# Nanobody substitutions against a thioesterase domain-containing protein

The target is a thioesterase domain-containing protein.

Target sequence: MIFPANLTLDTLNNLGKGSMTDFLDIKFTKIGEDYLEATMPVDSRTKQPLGLLHGGANIVLAETLGSVAATCLVDHQKQYCVGLEINANHLKSVKAGYVTGITKPIHIGKKTQVWEIKIYTDQKELSCISRITMAVIDKK

Starting nanobody, numbered sequentially along the chain: QVQLVESGGGLVRTGGSLRLSCAASGSTFSLPPIKWYRQAPGLQREWIATIVSNGRIYYASSVEGRFTGSRENEETVYLYLNNLEPEDTAVYYCEVWLPAEDTTYWGQGTQVTVSS

Predicted complex (target, then binder):
Amino acid sequence: MIFPANLTLDTLNNLGKGSMTDFLDIKFTKIGEDYLEATMPVDSRTKQPLGLLHGGANIVLAETLGSVAATCLVDHQKQYCVGLEINANHLKSVKAGYVTGITKPIHIGKKTQVWEIKIYTDQKELSCISRITMAVIDKK
Amino acid sequence: QVQLVESGGGLVRTGGSLRLSCAASGSTFSLPPIKWYRQAPGLQREWIATIVSNGRIYYASSVEGRFTGSRENEETVYLYLNNLEPEDTAVYYCEVWLPAEDTTYWGQGTQVTVSS
């Protein structure tokens, strides 16, 4: 288990209260040994004008997963994480239902972390692959 | 490993109601989205509802307006079956997919029988 033993889904889901994460109804659903899992609805809040899930909404889900996971691995009294770069390839359009994202670490360094995010349709098909680089910043 | 246990099935007369439950075990965290299916004798398994962790619920057109899903907590969901007809007679299953493991878990099913 790479995450703190006392980490709970309530803690994770309360991090986004009052923010974009909350507005889009992104919910963490599982804390694995080395991954986090979350869902995001496909509805008027996350759709682009032609009625498909917006590629940018996928990126919000990916950013949320990677940044929260990275933050869980640092000492909050001494450090915090900020996103440095994110990339994504959108592989399949989605027009209804929900998507599920999973983040796993690629690199956990002292000053940087790199996380992979895979996003799946509610029919279990890969719809987006993303990678985020997080900078680890010391608090003054 | 996740284990799913359905309960609440039984014999009911036409027009009656039942509450099915699906309870997870083997995990101390929130359930992923739970899907409900049913299988009548001689027919293929039919999707009927999906309960997402954010409380949103999707229904098949065949049951919309009569069946209502809800999430009780992180481990338990319900499916309320109202205005039951003999055609609703089936074994009802819940299903969970864990994408990280690429594994689908099914419950053992609970029998619903609707008599005329």
């Amino acid at each position: 288990m790479i995450f703190p033993a006392n980490l709970t889904l309530d803690t994770l889901n309360n991090l986004g209260k009052g923010s974009m994460t909350d507005f889009l109804d992104i919910k963490f659903t599982k804390i694995g040994e080395d991954y986090l899992e979350a869902t995001m609805p496909v509805d008027s809040r996350t759709k682009q004008p032609l009625g498909l899930l917006h590629g940018g909404a996928n990126i919000v889900l990916a950013e949320t997963l990677g940044s929260v996971a990275a933050t869980c691995l640092v000492d909050h009294q001494k450090q915090y994480c900020v996103g440095l770069e994110i990339n994504a390839n959108h592989l399949k359009s989605v027009k209804a239902g929900y998507v599920t994202g999973i983040t796993k670490p690629i690199h956990i360094g002292k000053k940087t972390q790199v996380w992979e995010i895979k996003i799946y349709t509610d029919q279990k098909e890969l719809s987006c692959i993303s990678r985020i680089t997080m900078a680890v910043i010391d608090k003054k | 490993q996740v284990q799913l246990v359905e309960s609440g099935g039984g014999l009911v007369r036409t027009g009656g109601s039942l509450r099915l439950s699906c309870a997870a075990s083997g995990s101390t965290f929130s359930l992923p989205p739970i899907k409900w299916y049913r299988q009548a004798p001689g027919l293929q398994r039919e999707w009927i509802a999906t309960i997402v962790s954010n409380g949103r619920i999707y229904y098949a057109s065949s049951v919309e307006g009569r069946f209502t899903g809800s999430r009780e907590n992180e481990e338990t969901v319900y499916l309320y079956l109202n205005n039951l007809e003999p055609e609703d007679t089936a074994v009802y299953y819940c299903e969970v997919w864990l994408p990280a493991e690429d594994t689908t878990y099914w419950g053992q099913g609970t029998q619903v029988t609707v008599s005329s």

All structures and binding outcomes here are computed predictions, not laboratory measurements.

## Mutant 1: P33Q/Y58Q

The starting nanobody serves as the reference. Its Pro33 in CDR1 rests against target Thr39 and Tyr98, while Tyr58 in CDR2 lies on target Gly97 and hydrogen-bonds to its backbone. What happens when both become glutamine?

Result: The mutant is strongly disfavored by the calculation and has no reliable docked position. Flexible, polar glutamine probably replaces these rings poorly, though either substitution could be responsible.

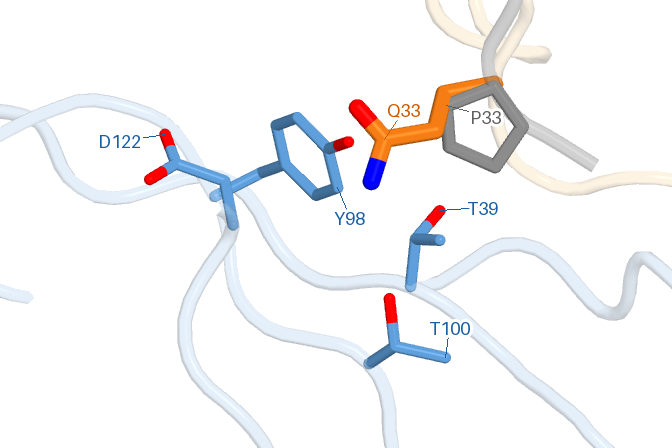
P33Q overlaid on the reference pose near target Thr39 and Tyr98, with the old side chain gray, the new one orange and target residues blue. Dashes in these pictures mark polar contacts in a single prediction; a bond that most other predictions lack is treated as absent in the text.

## Mutant 2: S27P/P33L

Binder Ser27 in CDR1 only grazes target Lys30. Can it become proline while leucine replaces Pro33 against target Thr39 and Tyr98?

Result: The calculation strongly disfavors the pair and cannot place the nanobody with confidence. Leucine preserves nonpolar character, but removing one proline and adding another may reshape CDR1.

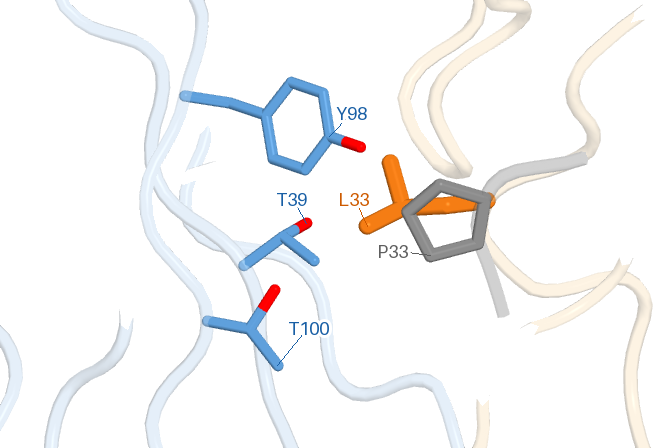
P33L beside target Thr39, Tyr98 and Thr100.

## Mutant 3: P32A

Binder Pro32 in CDR1 makes no lasting contact with the target. Does exchanging it for alanine matter?

Result: P32A is favored by the calculation and becomes the reference. Ala32 merely brushes target Thr29, but binder Leu31 now meets target Leu9 and Thr29, and binder Arg56 meets target Pro41. Binder Glu74 no longer sits near the like charge of target Asp10, while binder Ser53 loses its hydrogen bond to target Thr39. A less constrained backbone may let CDR1 settle more closely.

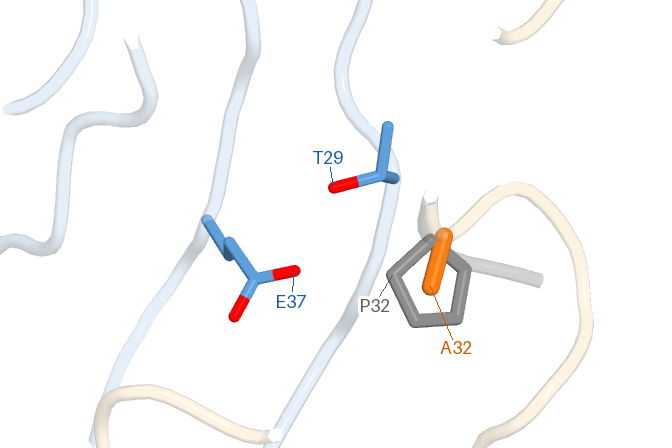
P32A near target Thr29 and Glu37.

## Mutant 4: S30T/A100P

Binder Ser30 in CDR1 lightly touches target Leu9 and Thr29, and Ala100 in CDR3 sits against target Tyr35. How do threonine and proline fare in their places?

Result: Strongly disfavored by the calculation, this mutant has no dependable pose. Both substitutions restrict the backbone, which may distort the loops, but their effects cannot be separated.

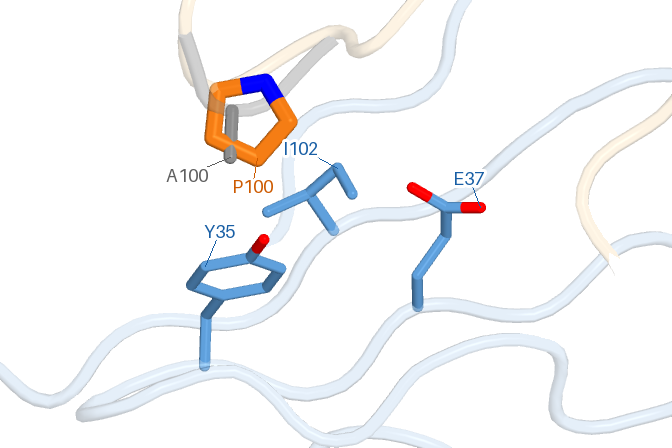
A100P beside target Tyr35, Glu37 and Ile102.

## Mutant 5: T28N/L31Q

In CDR1, Thr28 touches and hydrogen-bonds to target Lys30, while Leu31 leans on target Leu9 and Thr29. What do two amide side chains do here?

Result: The calculation comes out strongly against them. Asn28 has no persistent contact, and binder Glu74 again approaches target Asp10. Gln31 keeps leucine's partners and forms a backbone-to-backbone hydrogen bond with target Thr29. Losing the Lys30 contact and placing a polar group against Leu9 are both plausible costs.

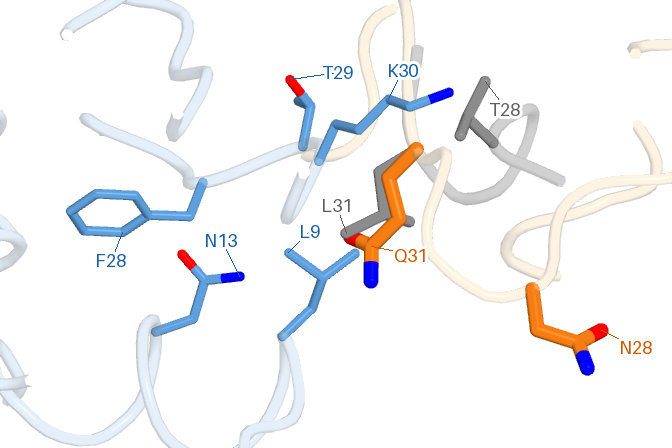
L31Q and T28N with target Leu9, Thr29 and Lys30.

## Mutant 6: T28D/K35V

Binder Thr28 hydrogen-bonds to target Lys30, and Lys35, at the end of CDR1, to the backbone of target Asp122. Can aspartate and valine take over?

Result: This combination is strongly disfavored, and no trustworthy complex emerges. Aspartate could in principle pair with Lys30, but valine's side chain cannot hydrogen-bond to Asp122. That loss may contribute.

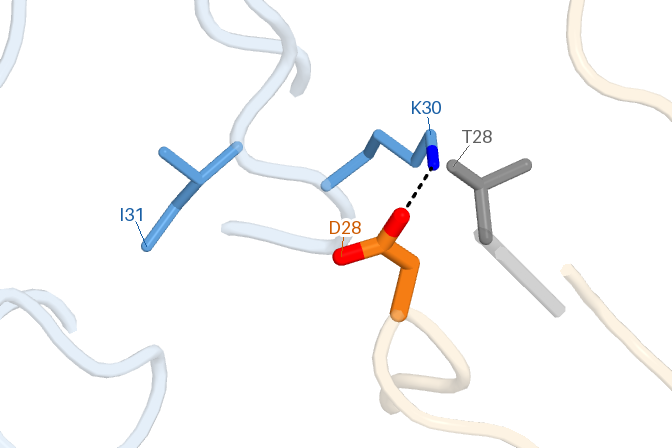
T28D near target Lys30 and Ile31.

## Mutant 7: P33F/K35D

Binder Pro33 contacts target Thr39 and Tyr98, and binder Lys35 reaches the backbone of target Asp122. What follows from an aromatic ring at the former and a reversed charge at the latter?

Result: The calculation strongly disfavors the mutant, leaving its placement uncertain. Phenylalanine may be too large, and aspartate cannot donate lysine's hydrogen bond.

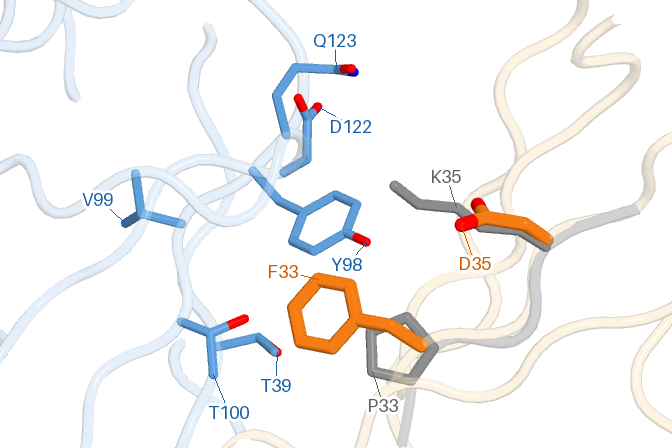
P33F and K35D overlaid on the reference pose near target Thr39, Tyr98 and Asp122.

## Mutant 8: S30K/S53K

Binder Ser30 skims target Leu9 and Thr29, while Ser53 in CDR2 skims target Lys27, Thr29 and Thr39. What if both become lysine?

Result: The lysines are strongly disfavored by the calculation, with no credible docking. Long, positive side chains may crowd this surface or be repelled by target Lys27.

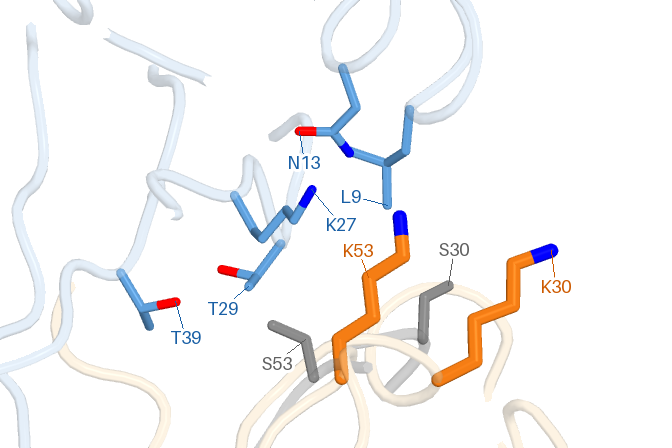
S53K and S30K with target Leu9, Lys27, Thr29 and Thr39.

## Mutant 9: S30G/N54S

Binder Ser30 has only glancing contact with target Leu9 and Thr29. Asn54 in CDR2 hydrogen-bonds to target Asp25 and rests on target Lys27. How do the smaller glycine and serine compare?

Result: The calculation strongly favors the pair, which becomes the reference. Gly30 keeps the light contacts, and Ser54 stays against Lys27 without the Asp25 bond in this model. Binder Leu98 gains contact with target Lys30. Less bulk may let the loops seat better, but the contacts do not readily explain so large a gain, and neither substitution can be credited alone.

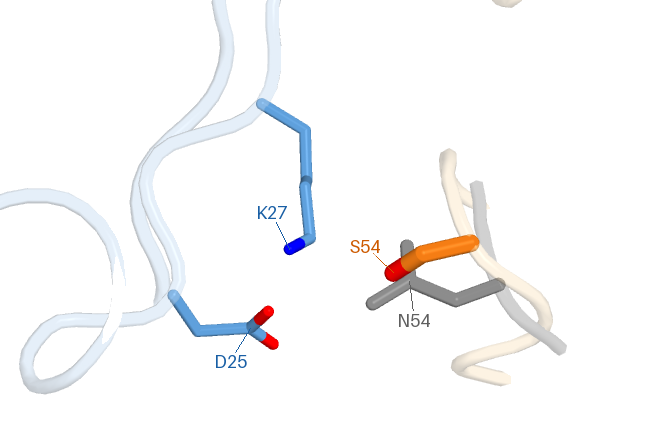
N54S beside target Asp25 and Lys27.

## Mutant 10: K35Q

Binder Lys35 donates a hydrogen bond to the backbone of target Asp122. Can glutamine, a neutral donor, do the same job?

Result: K35Q is disfavored by the calculation. Gln35 makes no sustained target contact, suggesting that lysine's reach or charge matters. The same loss may have contributed in the valine and aspartate mutants.

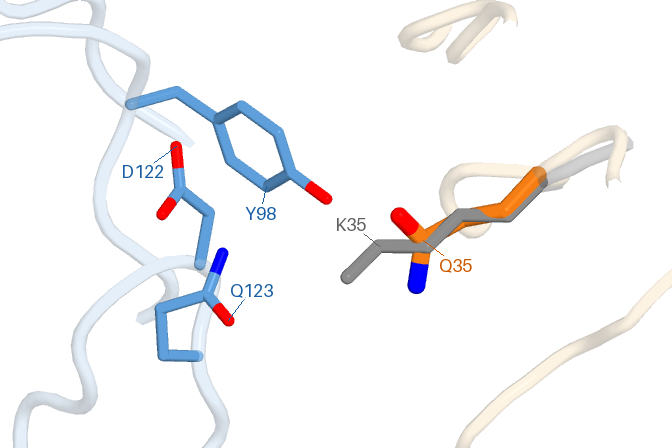
K35Q near target Tyr98, Asp122 and Gln123.

## Mutant 11: P33G/T104N

Binder Pro33 lies against target Thr39 and Tyr98, and Thr104 in CDR3 hydrogen-bonds to target Lys124. What is the effect of glycine and asparagine here?

Result: Strongly disfavored by the calculation, the nanobody finds no well-defined position. Glycine removes proline's contact surface and rigidity, while asparagine may misplace the hydrogen-bond acceptor. Larger and smaller replacements for Pro33 have now fared badly, though always alongside another substitution.

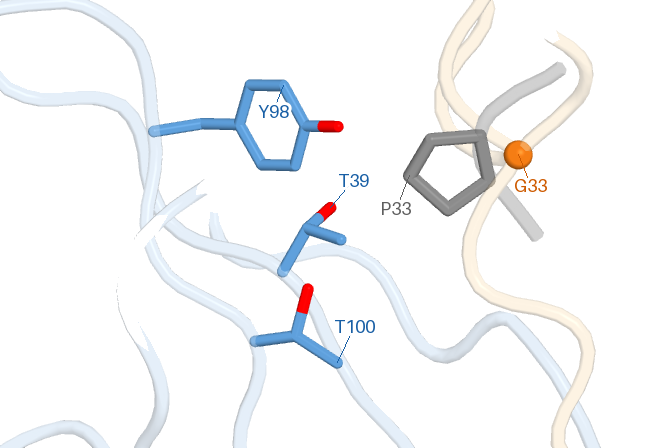
P33G overlaid on the reference pose near target Thr39, Tyr98 and Thr100.

## Mutant 12: A32D/T104D

Binder Ala32 just reaches target Thr29, and binder Thr104 hydrogen-bonds to target Lys124. How does aspartate fare at both positions?

Result: The calculation weighs heavily against this mutant and gives no reliable pose. A salt bridge to Lys124 is conceivable, but a charge at position 32 may be costly to bury. Threonine's shape may also matter at 104.

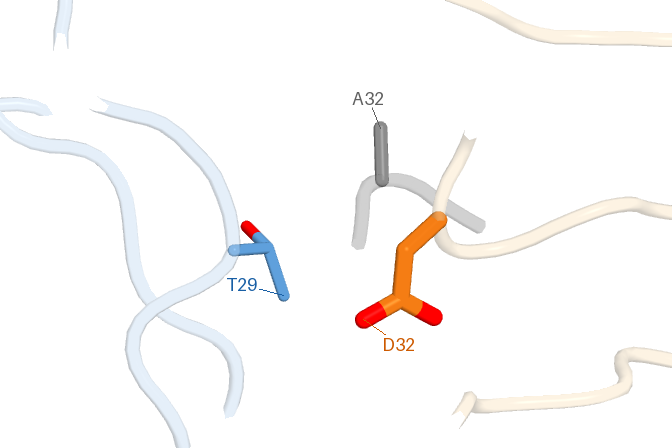
A32D beside target Thr29.

## Mutant 13: S53G/L98E

In the current reference, binder Ser53 hydrogen-bonds to target Thr39, and Leu98 in CDR3 lies along target Lys30. What do glycine and glutamate bring?

Result: This pair is favored by the calculation and is carried forward as the reference. Glu98 keeps the contact with Lys30 and adds a salt bridge, although it sits near the like charge of target Glu37. Gly53 has no steady partner, and binder Pro99 loses contact with target Tyr120. The salt bridge plausibly outweighs these costs, but glycine's flexibility could also help.

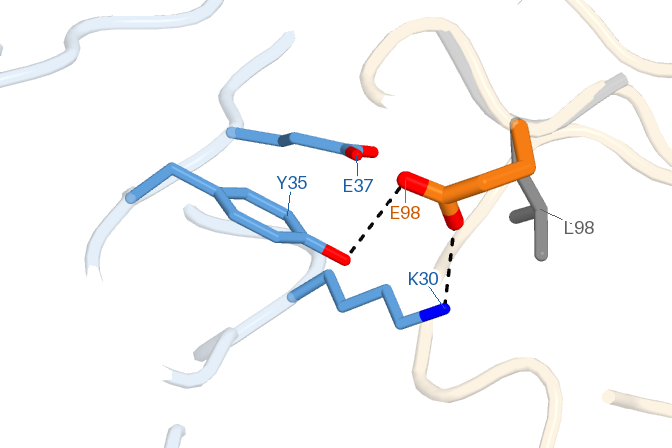
L98E with target Lys30, Tyr35 and Glu37.

## Mutant 14: F29S/A32P

Binder Phe29 and Ala32, both in CDR1, each graze target Thr29. What happens with serine at 29 and the original proline at 32?

Result: The calculation disfavors the combination. Ser29 loses regular contact, while Pro32 still brushes Thr29. This agrees with the earlier preference for alanine at 32, though removing phenylalanine may also weaken the loop's internal support.

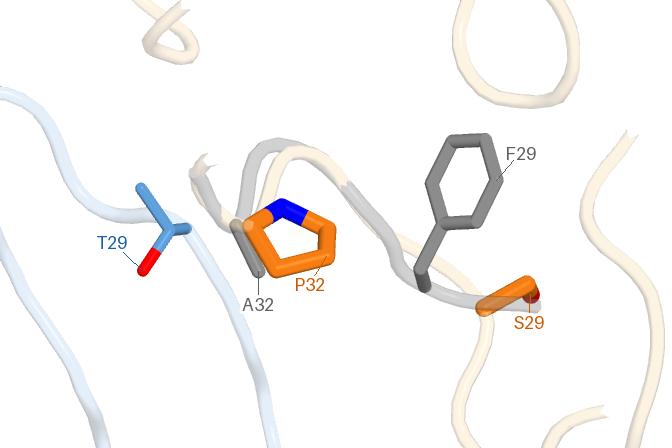
F29S and A32P near target Thr29.

## Mutant 15: T50Y/A100E

Binder Thr50 in CDR2 contacts target Tyr98, and binder Ala100 contacts target Tyr35. How do the larger tyrosine and glutamate compare?

Result: They are strongly disfavored by the calculation. Tyr50 still meets Tyr98, and Glu100 keeps Tyr35 while adding contact with target Ile102 and a salt bridge to target Lys104. However, binder Tyr58 loses its hold on target Gly97 and Tyr98, including the backbone hydrogen bond. The bulky Tyr50 may displace it, at a cost the new salt bridge does not repay.

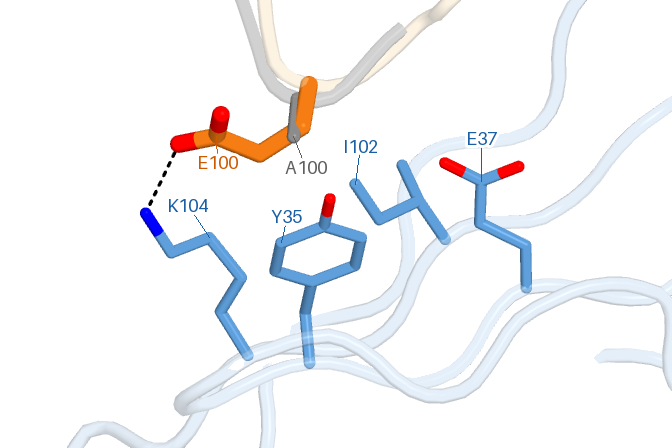
A100E with target Tyr35, Glu37, Ile102 and Lys104.

## Mutant 16: P99D

Binder Pro99 in CDR3 sits against target Glu37. What does aspartate do in its place?

Result: On its own, P99D is strongly disfavored by the calculation, and no convincing pose remains. Aspartate would put a negative charge beside target Glu37 and binder Glu98. Repulsion and the loss of proline's rigidity are both likely explanations.

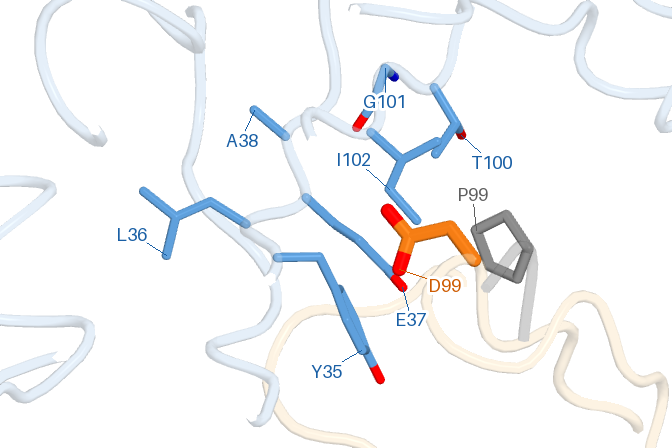
P99D overlaid on the reference pose near target Tyr35, Glu37, Thr100 and Ile102.

## The resulting design

The best design is mutant 13, carrying S30G/P32A/S53G/N54S/L98E. The calculation strongly favors it over the starting nanobody and models its interface with confidence.

Final sequence: QVQLVESGGGLVRTGGSLRLSCAASGSTFGLAPIKWYRQAPGLQREWIATIVGSGRIYYASSVEGRFTGSRENEETVYLYLNNLEPEDTAVYYCEVWEPAEDTTYWGQGTQVTVSS

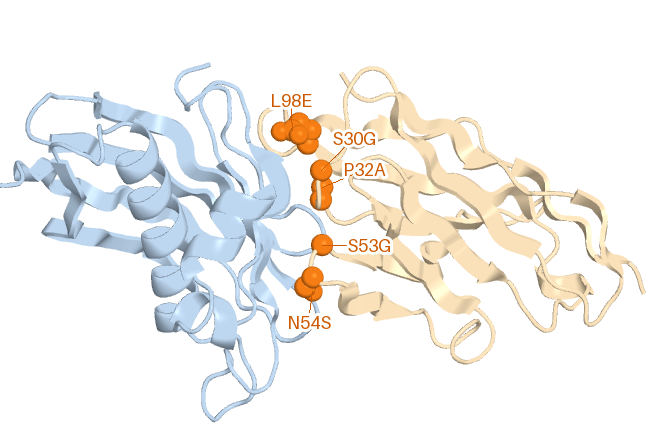
The whole final complex, with the target pale blue, the binder pale orange and side chains that differ from the start shown as orange spheres.

## What this target wants from a binder

The predictions favor compact side chains around target Tyr98. Binder Pro33, Thr50, Val52 and Tyr58 all meet this ring, and Tyr58 also hydrogen-bonds to the backbone of target Gly97. Nonpolar binder Leu31 covers target Leu9 and Thr29, while Pro99 and Ala100 fit against target Glu37 and Tyr35.

Polar contacts surround these patches. The calculation prefers lysine at binder position 35 for reaching the backbone of target Asp122. Target Lys124 is held by a salt bridge from binder Glu95, a hydrogen bond from Thr104 and the ring of Trp97. Binder Glu98 pairs with target Lys30. In the final model, binder Arg56 also pairs with target Asp43, and Ser54 hydrogen-bonds to target Asp25.

Small residues are favored at binder positions 30, 32, 53 and 54, although only Ala32 is tested alone. The clearest things to avoid are aspartate at 99 and giving up Lys35. Paired substitutions also argue against replacing Pro33, Thr28 or Thr104, adding bulk at 50, or placing lysines at 30 and 53. A new salt bridge appears worthwhile only when the main existing contacts survive.